User: The target is a bacterial Phage-Barnase-EndoU-ColicinE5/D-RelE like nuclease 3 domain-containing protein, or possibly one domain of it: MANQKELVGILNAQIIEYFNLSTNFVYIGEQNKEHIKNKHYEDYSKYYGYISEIINSPDYFGKNPLDNSIELVKEFRVDGTNYVKVALRISNSGVLFARTLYKLNSSKFLYQLSKGDYLEIQK

The starting design is a 79-residue minibinder: SDERERERRRLQGIERALDEIEAILSRALVSGIAQLHEAEGAGDARRAARIARMLDVLFMLFRQTQIDLEDTSDRISAL

In silico complex, binder last:
Amino acid sequence: MANQKELVGILNAQIIEYFNLSTNFVYIGEQNKEHIKNKHYEDYSKYYGYISEIINSPDYFGKNPLDNSIELVKEFRVDGTNYVKVALRISNSGVLFARTLYKLNSSKFLYQLSKGDYLEIQK
Amino acid sequence: SDERERERRRLQGIERALDEIEAILSRALVSGIAQLHEAEGAGDARRAARIARMLDVLFMLFRQTQIDLEDTSDRISAL
């Protein structure tokens, strides 16, 4: 039950190459879903249904320098521009897990983008 | 058990404190970004450089706080 995982997305080749990943499959566990729902309920309600789209087809990507987690960001244009992040981690067994999803503050994201903390996916 | 419940309450207290720290850092980052733009618009290169260095430190602390929140949440779930 707590160990069960669900395939939720497949990373594109640009991300695999950039991070030198050995797998492109991304999973989510029940505890990850509960975390998002409990910590980011409003964002969960609005954006969780897009989690596969964010993982499969992000607009930006980056790496958290402190823990090397992979961050995927997709732009949504509904009543203005919103940026939604999915953060991934590699488990001890080499499996990629989606750990969280939430909407970013646009000012902070755009600043980070301007500093090169995130890179734009080339289409 | 009573020990698990005490540990849960202890971890939840830590989580609440980290949530509060994260909110403070988030507000400081938004304010600092606005101050950076003001300094750049005024041509105050020395102030802009100082603010940019402060923002680097604040972003590092913000990211570390988010990591600690995730770790704390995982520990609560494991009880």

What does the site look like?

Expert: The binder lays two helices across a largely basic surface. Target Lys108, Tyr111 and Gln112 meet a cluster of hydrophobic binder side chains. The second helix continues past target Asn64, Pro65, Leu66 and Asp67 toward Arg99, while acidic residues on the first helix pair with target Lys39. All structures and outcomes here are a model's predictions, plausible but untested by experiment.

User: What does L36F do to the starting design?

Expert: The mutation is predicted to be advantageous, and this variant becomes the incumbent, the design to build on and compare against. Both leucine and phenylalanine at this first-helix position rest against target Tyr111. The partner is the same, so the gain may come from the broader aromatic surface offered to the tyrosine ring.

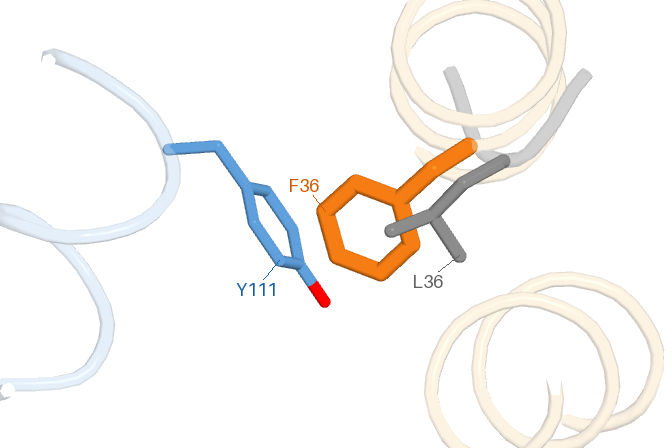
L36F beside target Tyr111, with the old side chain in gray, the new one in orange and the target in blue. Only one of the repeated predictions is pictured each time, with dashes for its possible hydrogen bonds; the discussion ignores those that don't recur across predictions.

User: How about L55S/F59D?

Expert: Predicted binding is sharply reduced. On the binder's second helix, Leu55 contacts target Tyr111, and Phe59 lies against target Lys108, Tyr111 and Gln112. With small polar replacements, the model cannot place the binder reliably. Lost hydrophobic surface is a likely cause, though the two mutations' shares are unknown.

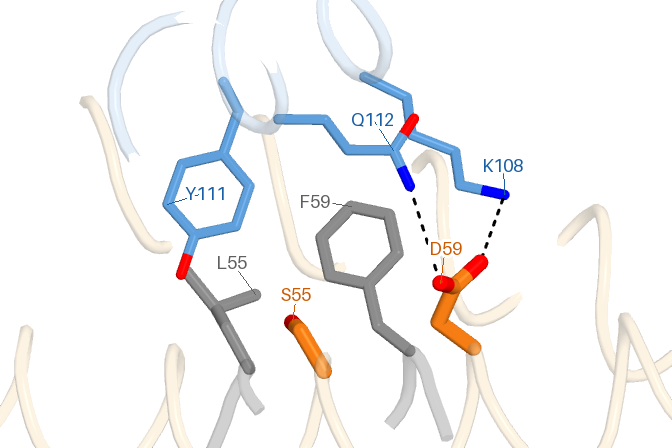
L55S/F59D with target Lys108, Tyr111 and Gln112.

User: And Q66W?

Expert: It underperforms badly in silico. Binder Gln66, on the second helix, only grazes target Tyr102, whereas tryptophan lies against both Tyr102 and His40. Binder Arg63 also gains contact with target Leu66. These added contacts do not explain the decline.

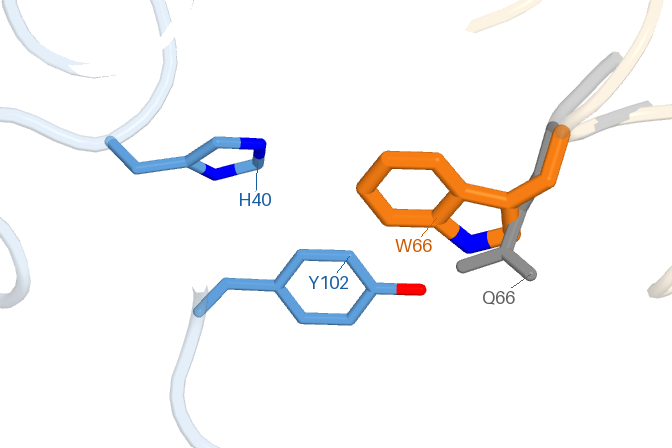
Q66W with target His40 and Tyr102.

User: What happens with A52V/R63M?

Expert: The pair is computed to be highly unfavorable. In the incumbent, binder Ala52 just reaches target Tyr111, while binder Arg63 contacts target Pro65 and forms a salt bridge with Asp117. The variant has no dependable docked arrangement. Methionine cannot form that bridge, and branched valine suits a helix less well than alanine, so either could contribute.

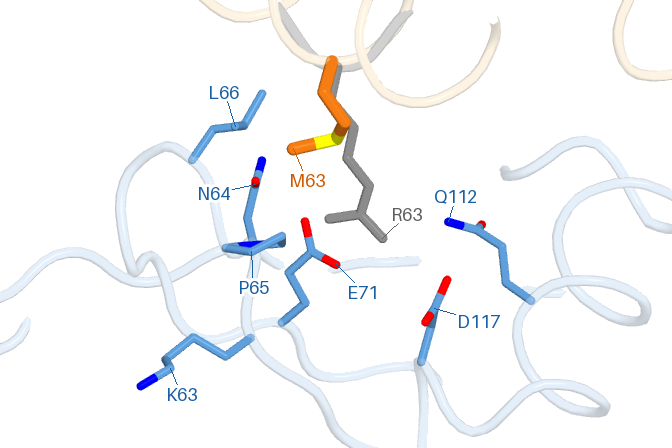
R63M, with the variant overlaid on the earlier design's pose, among target Lys63, Asn64, Pro65, Leu66, Glu71, Gln112 and Asp117.

User: What about A52I alone?

Expert: This variant is less likely to bind, by the model. Isoleucine skims target Tyr111, as alanine does, and also brushes target Lys115. The extra bulk brings little contact, perhaps too little to offset a side chain less suited to a helix.

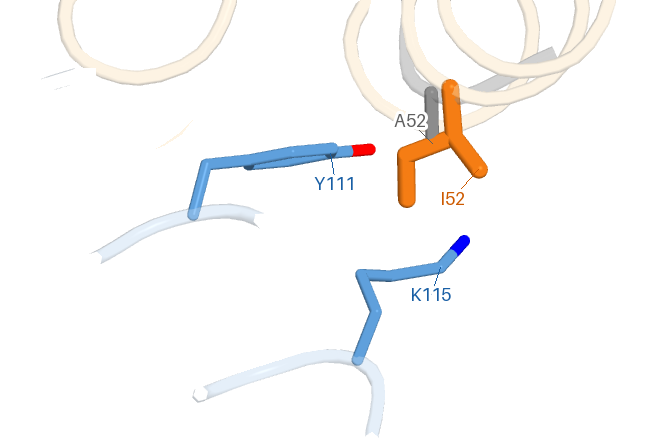
A52I with target Tyr111 and Lys115.

User: And R63A alone?

Expert: It is predicted to be severely damaging. Alanine touches target Leu66, but arginine's contact with target Pro65 and its salt bridge to Asp117 are gone. This single mutation suggests that the position needs arginine's reach, its charge or both.

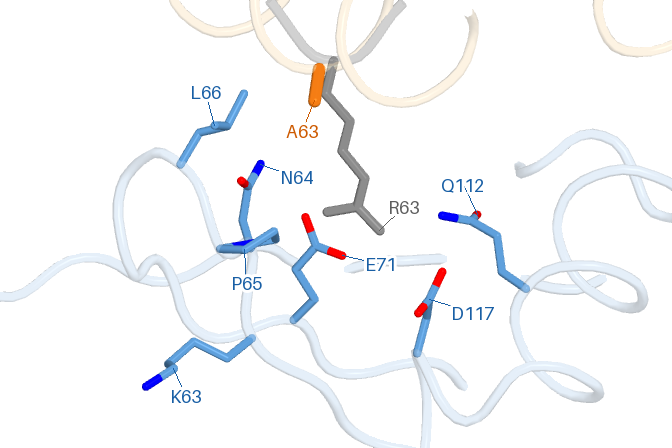
R63A among target Lys63, Asn64, Pro65, Leu66, Glu71, Gln112 and Asp117.

User: How does E70L fare?

Expert: It outperforms the incumbent in silico and is carried forward with L36F. Binder Glu70, on the second helix, lies along target Arg99 and forms a salt bridge with it. Leucine gives up the bridge but stays against Arg99 and adds target His35 and Thr100. Nonpolar packing among these residues appears to be worth more than the charge pair.

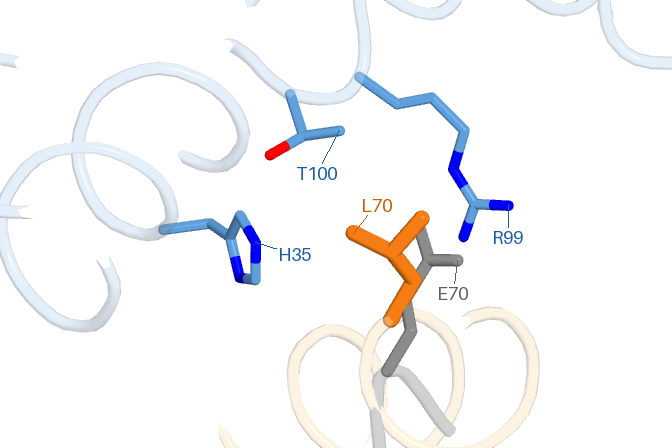
E70L with target His35, Arg99 and Thr100.

User: What does L61A do?

Expert: Predicted binding is essentially unchanged, so the incumbent stays. Neither leucine nor alanine at this second-helix position keeps a consistent contact with the target, which probably accounts for the indifference.

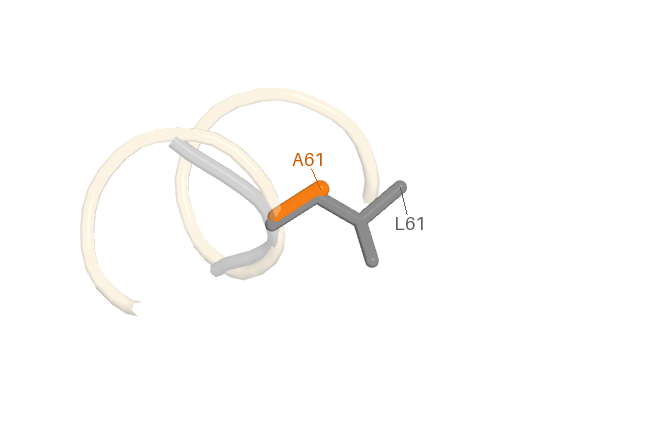
L61A, with no target residue near enough to be drawn.

User: What about F59H/L70W?

Expert: By the model, this variant is much less likely to bind. Binder His59 keeps target Tyr111 and hydrogen-bonds to Asp117, but lacks phenylalanine's contacts with Lys108 and Gln112. Binder Trp70 meets target Ser69 in place of His35, Arg99 and Thr100.

Elsewhere, binder Glu15, Phe36 and Asp71 lose target Lys39, Tyr111 and Arg99, respectively. Binder Ser73 gains a hydrogen bond to target Arg99, and binder Asp74 a salt bridge to target Arg89. This looks like a shift of the whole binder, which cannot be assigned to either mutation alone.

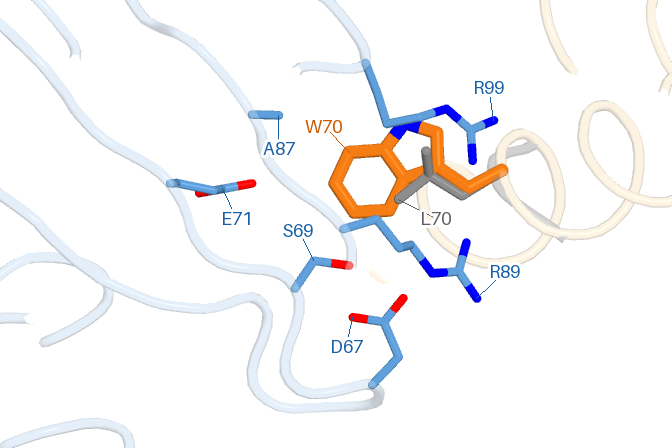
L70W, with the old binder overlaid on the new pose, near target Asp67, Ser69, Glu71, Ala87, Arg89 and Arg99.

User: And S77A?

Expert: It is predicted to be tolerated, with no real gain, and is not kept. Near the end of the second helix, serine and alanine each make only glancing contact with target Gln31, so the hydroxyl seems dispensable.

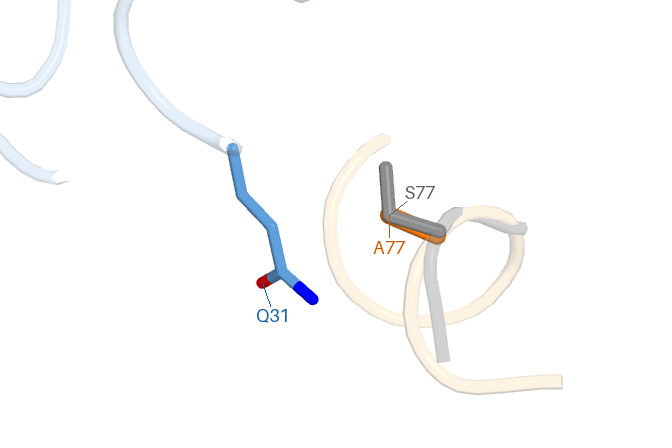
S77A beside target Gln31.

User: How does V30A/S73R compare?

Expert: It is computed to be strongly unfavorable. Shortening binder Val30 removes a first-helix contact with target Lys108. On the second helix, Ser73 hydrogen-bonds to target His35, whereas arginine merely brushes target Glu34, His35 and Asn38. Target Lys39 also switches its salt bridge from binder Glu15 to Glu22. The lost packing, the lost hydrogen bond or both could be responsible.

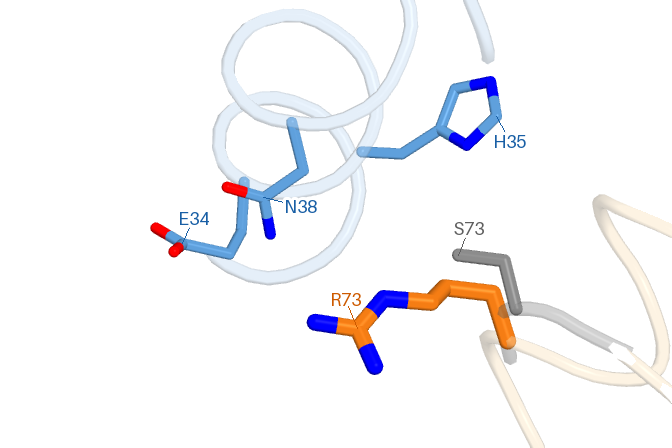
S73R with target Glu34, His35 and Asn38.

User: What does Q66E change?

Expert: Predicted binding stays about level, and the incumbent keeps Gln66. In this incumbent the glutamine hydrogen-bonds to target Tyr102. Glutamate, nearly the same shape, does too, and its charge brings no evident benefit.

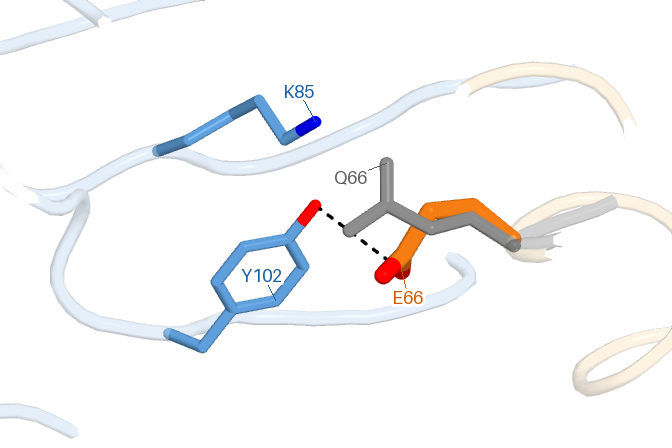
Q66E with target Lys85 and Tyr102.

User: What about F59Y?

Expert: The mutation is predicted to be very damaging. Tyrosine still lies against target Tyr111 and Gln112 and adds hydrogen bonds to Gln112 and Asp117, but it loses Lys108. Binder Arg63 also leaves target Pro65 and sits near the like charge of target Lys85. Accommodating a single hydroxyl may be enough to disturb the surrounding fit.

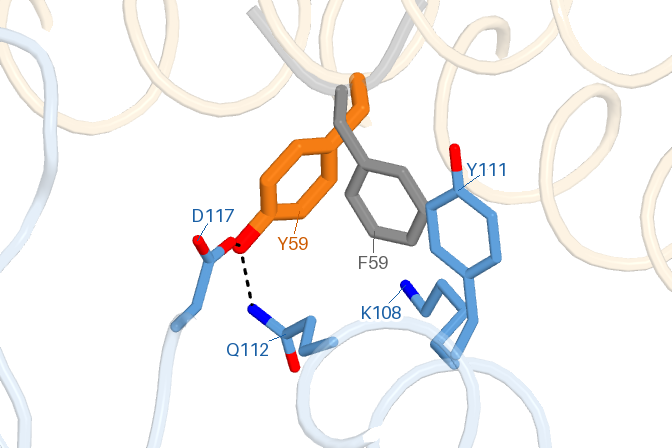
F59Y with target Lys108, Tyr111, Gln112 and Asp117.

User: And F59N?

Expert: This variant also underperforms by a wide margin in silico. Asparagine touches target Tyr111 and hydrogen-bonds to Gln112 and Asp117, again without Lys108. Binder Asp56, Phe62 and Ser73 gain contacts with target Tyr111, Lys108 and Arg99, respectively, while binder Phe36, Met60 and Arg63 lose target Tyr111, Leu66 and Asn64. Polar bonds at position 59 seem a poor substitute for phenylalanine's nonpolar fit.

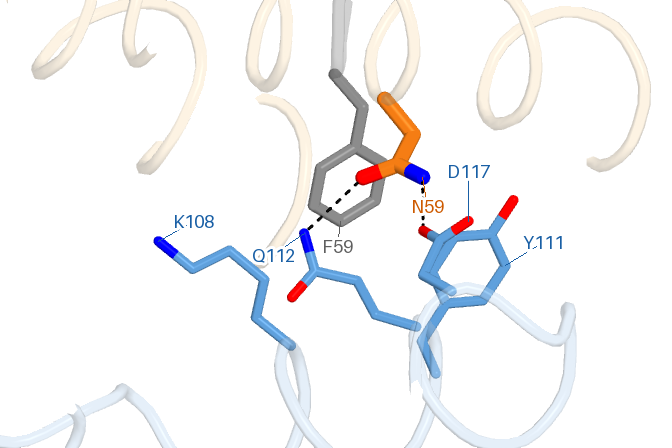
F59N with target Lys108, Tyr111, Gln112 and Asp117.

User: How does D71E do?

Expert: It is computed to be neutral and is not adopted. Binder Asp71 forms a salt bridge with target Arg99, which the longer glutamate hardly contacts, and binder Gln64 loses target Leu66. Those losses apparently cost little, for reasons the contacts leave unclear.

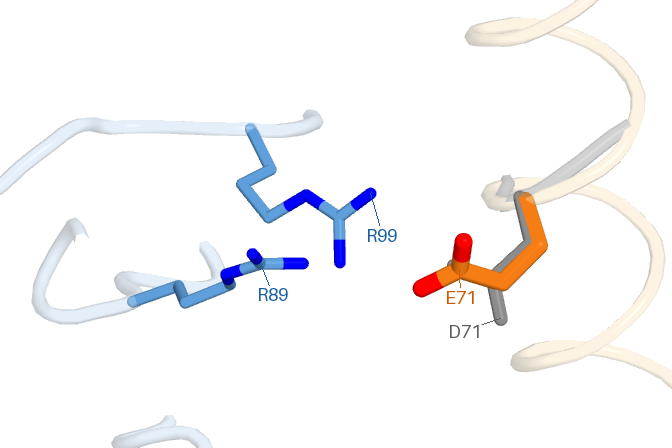
D71E with target Arg89 and Arg99.

User: What about Q66D?

Expert: The model finds it about as likely to bind as the incumbent, which stays. Aspartate preserves glutamine's hydrogen bond to target Tyr102 and adds a salt bridge to target Lys85. The cost of stripping water from the charges may cancel their attraction.

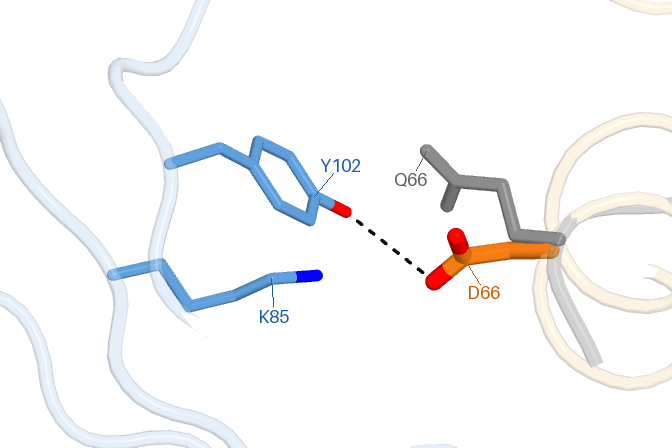
Q66D with target Lys85 and Tyr102.

User: And V30Q?

Expert: Predicted binding is about the same, so Val30 remains. Glutamine maintains valine's contact with target Lys108 and also reaches target Asn105, forming a hydrogen bond. Such a bond may add little where water can serve equally well.

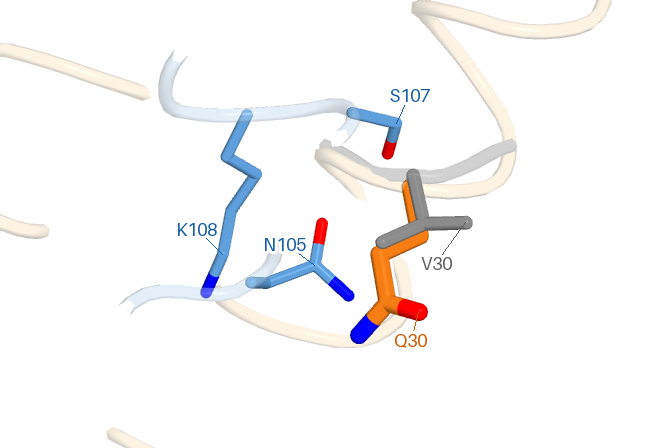
V30Q with target Asn105, Ser107 and Lys108.

User: What happens with I33V/F59A?

Expert: Predicted binding is greatly reduced. Binder Ile33 and Phe59 both contact target Lys108 and Tyr111, from different helices, and Phe59 also meets target Gln112. With both shortened, the model finds no convincing placement. The hydrophobic cluster is probably hollowed out, but the effect of I33V alone is unknown.

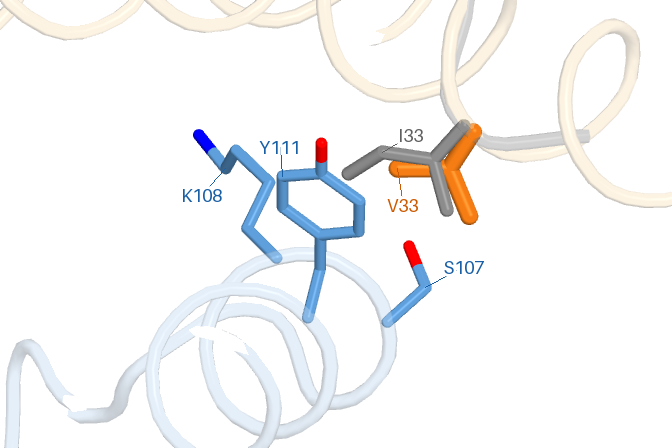
I33V, with the variant overlaid on the earlier design's pose, beside target Ser107, Lys108 and Tyr111.

User: How about E15Q/F62E?

Expert: The pair is computed to be favorable, and this variant becomes the incumbent. Binder Phe62, on the second helix, scarcely reaches target Lys108, whereas glutamate forms a salt bridge with it. On the first helix, Gln15 gives up glutamate's bridge to target Lys39 and has no lasting partner, but binder Glu22 takes over that pairing. Binder Ser73 also settles against target His35. The new charge pair at Lys108 is a plausible source of the gain, though neither mutation is tested alone.

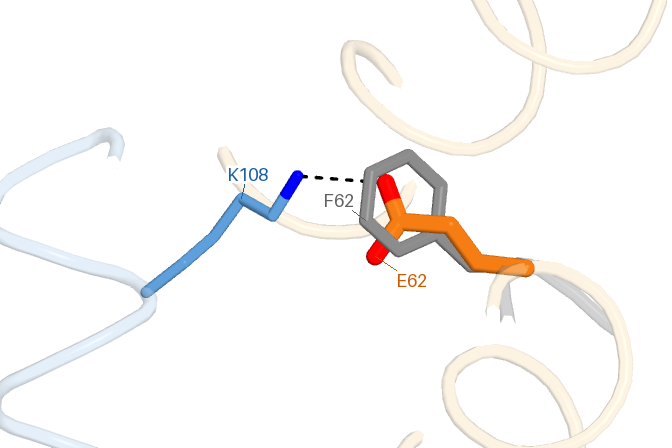
F62E beside target Lys108.

User: Which design is best overall?

Expert: The variant carrying E15Q/L36F/F62E/E70L, whose predicted binding is much improved over the start and whose interface is modelled with confidence: SDERERERRRLQGIQRALDEIEAILSRALVSGIAQFHEAEGAGDARRAARIARMLDVLFMLERQTQIDLLDTSDRISAL

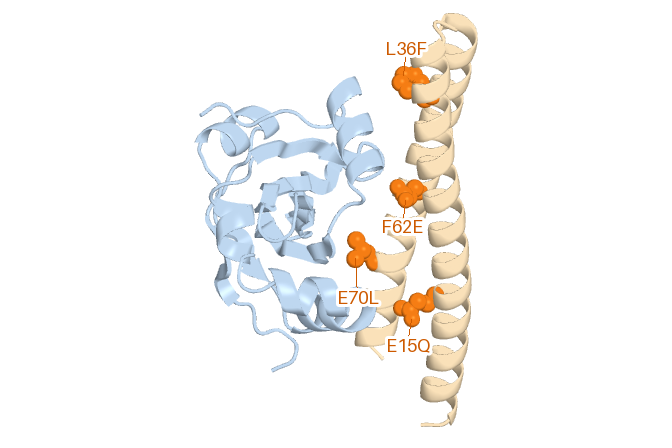
The whole final complex, with the target in pale blue, the binder in pale orange and side chains that differ from the start as orange spheres.

User: So what does this target want from a binder?

Expert: The predictions favor a hydrophobic cluster around target Lys108 and Tyr111, made of binder Leu29, Val30, Ile33, Phe36, Leu55 and Phe59. Phenylalanine is preferred to leucine at 36, and every variant replacing Phe59 fares far worse, even with tyrosine. Further along, they favor arginine at binder position 63, with binder Met60, Gln64 and Ile67 covering the target loop around Leu66. Leucine suits binder position 70, among target His35, Arg99 and Thr100, with the small binder Ser73 hydrogen-bonding to that histidine.

Around these contacts, the favored design meets the target's positive charges with acids: binder Asp19 and Glu22 for Lys39, Asp56 for Lys115, Glu62 for Lys108, and Asp71 and Asp74 for Arg99. Binder positions 61 and 77 tolerate alanine, 30 accepts glutamine, and 66 accepts glutamine or either acid.

The predictions argue against thinning the hydrophobic cluster, polar groups at binder position 59, truncating Arg63, isoleucine at 52 and tryptophan at 66. Added contacts alone do not ensure better predicted binding, especially when the existing packing is disturbed.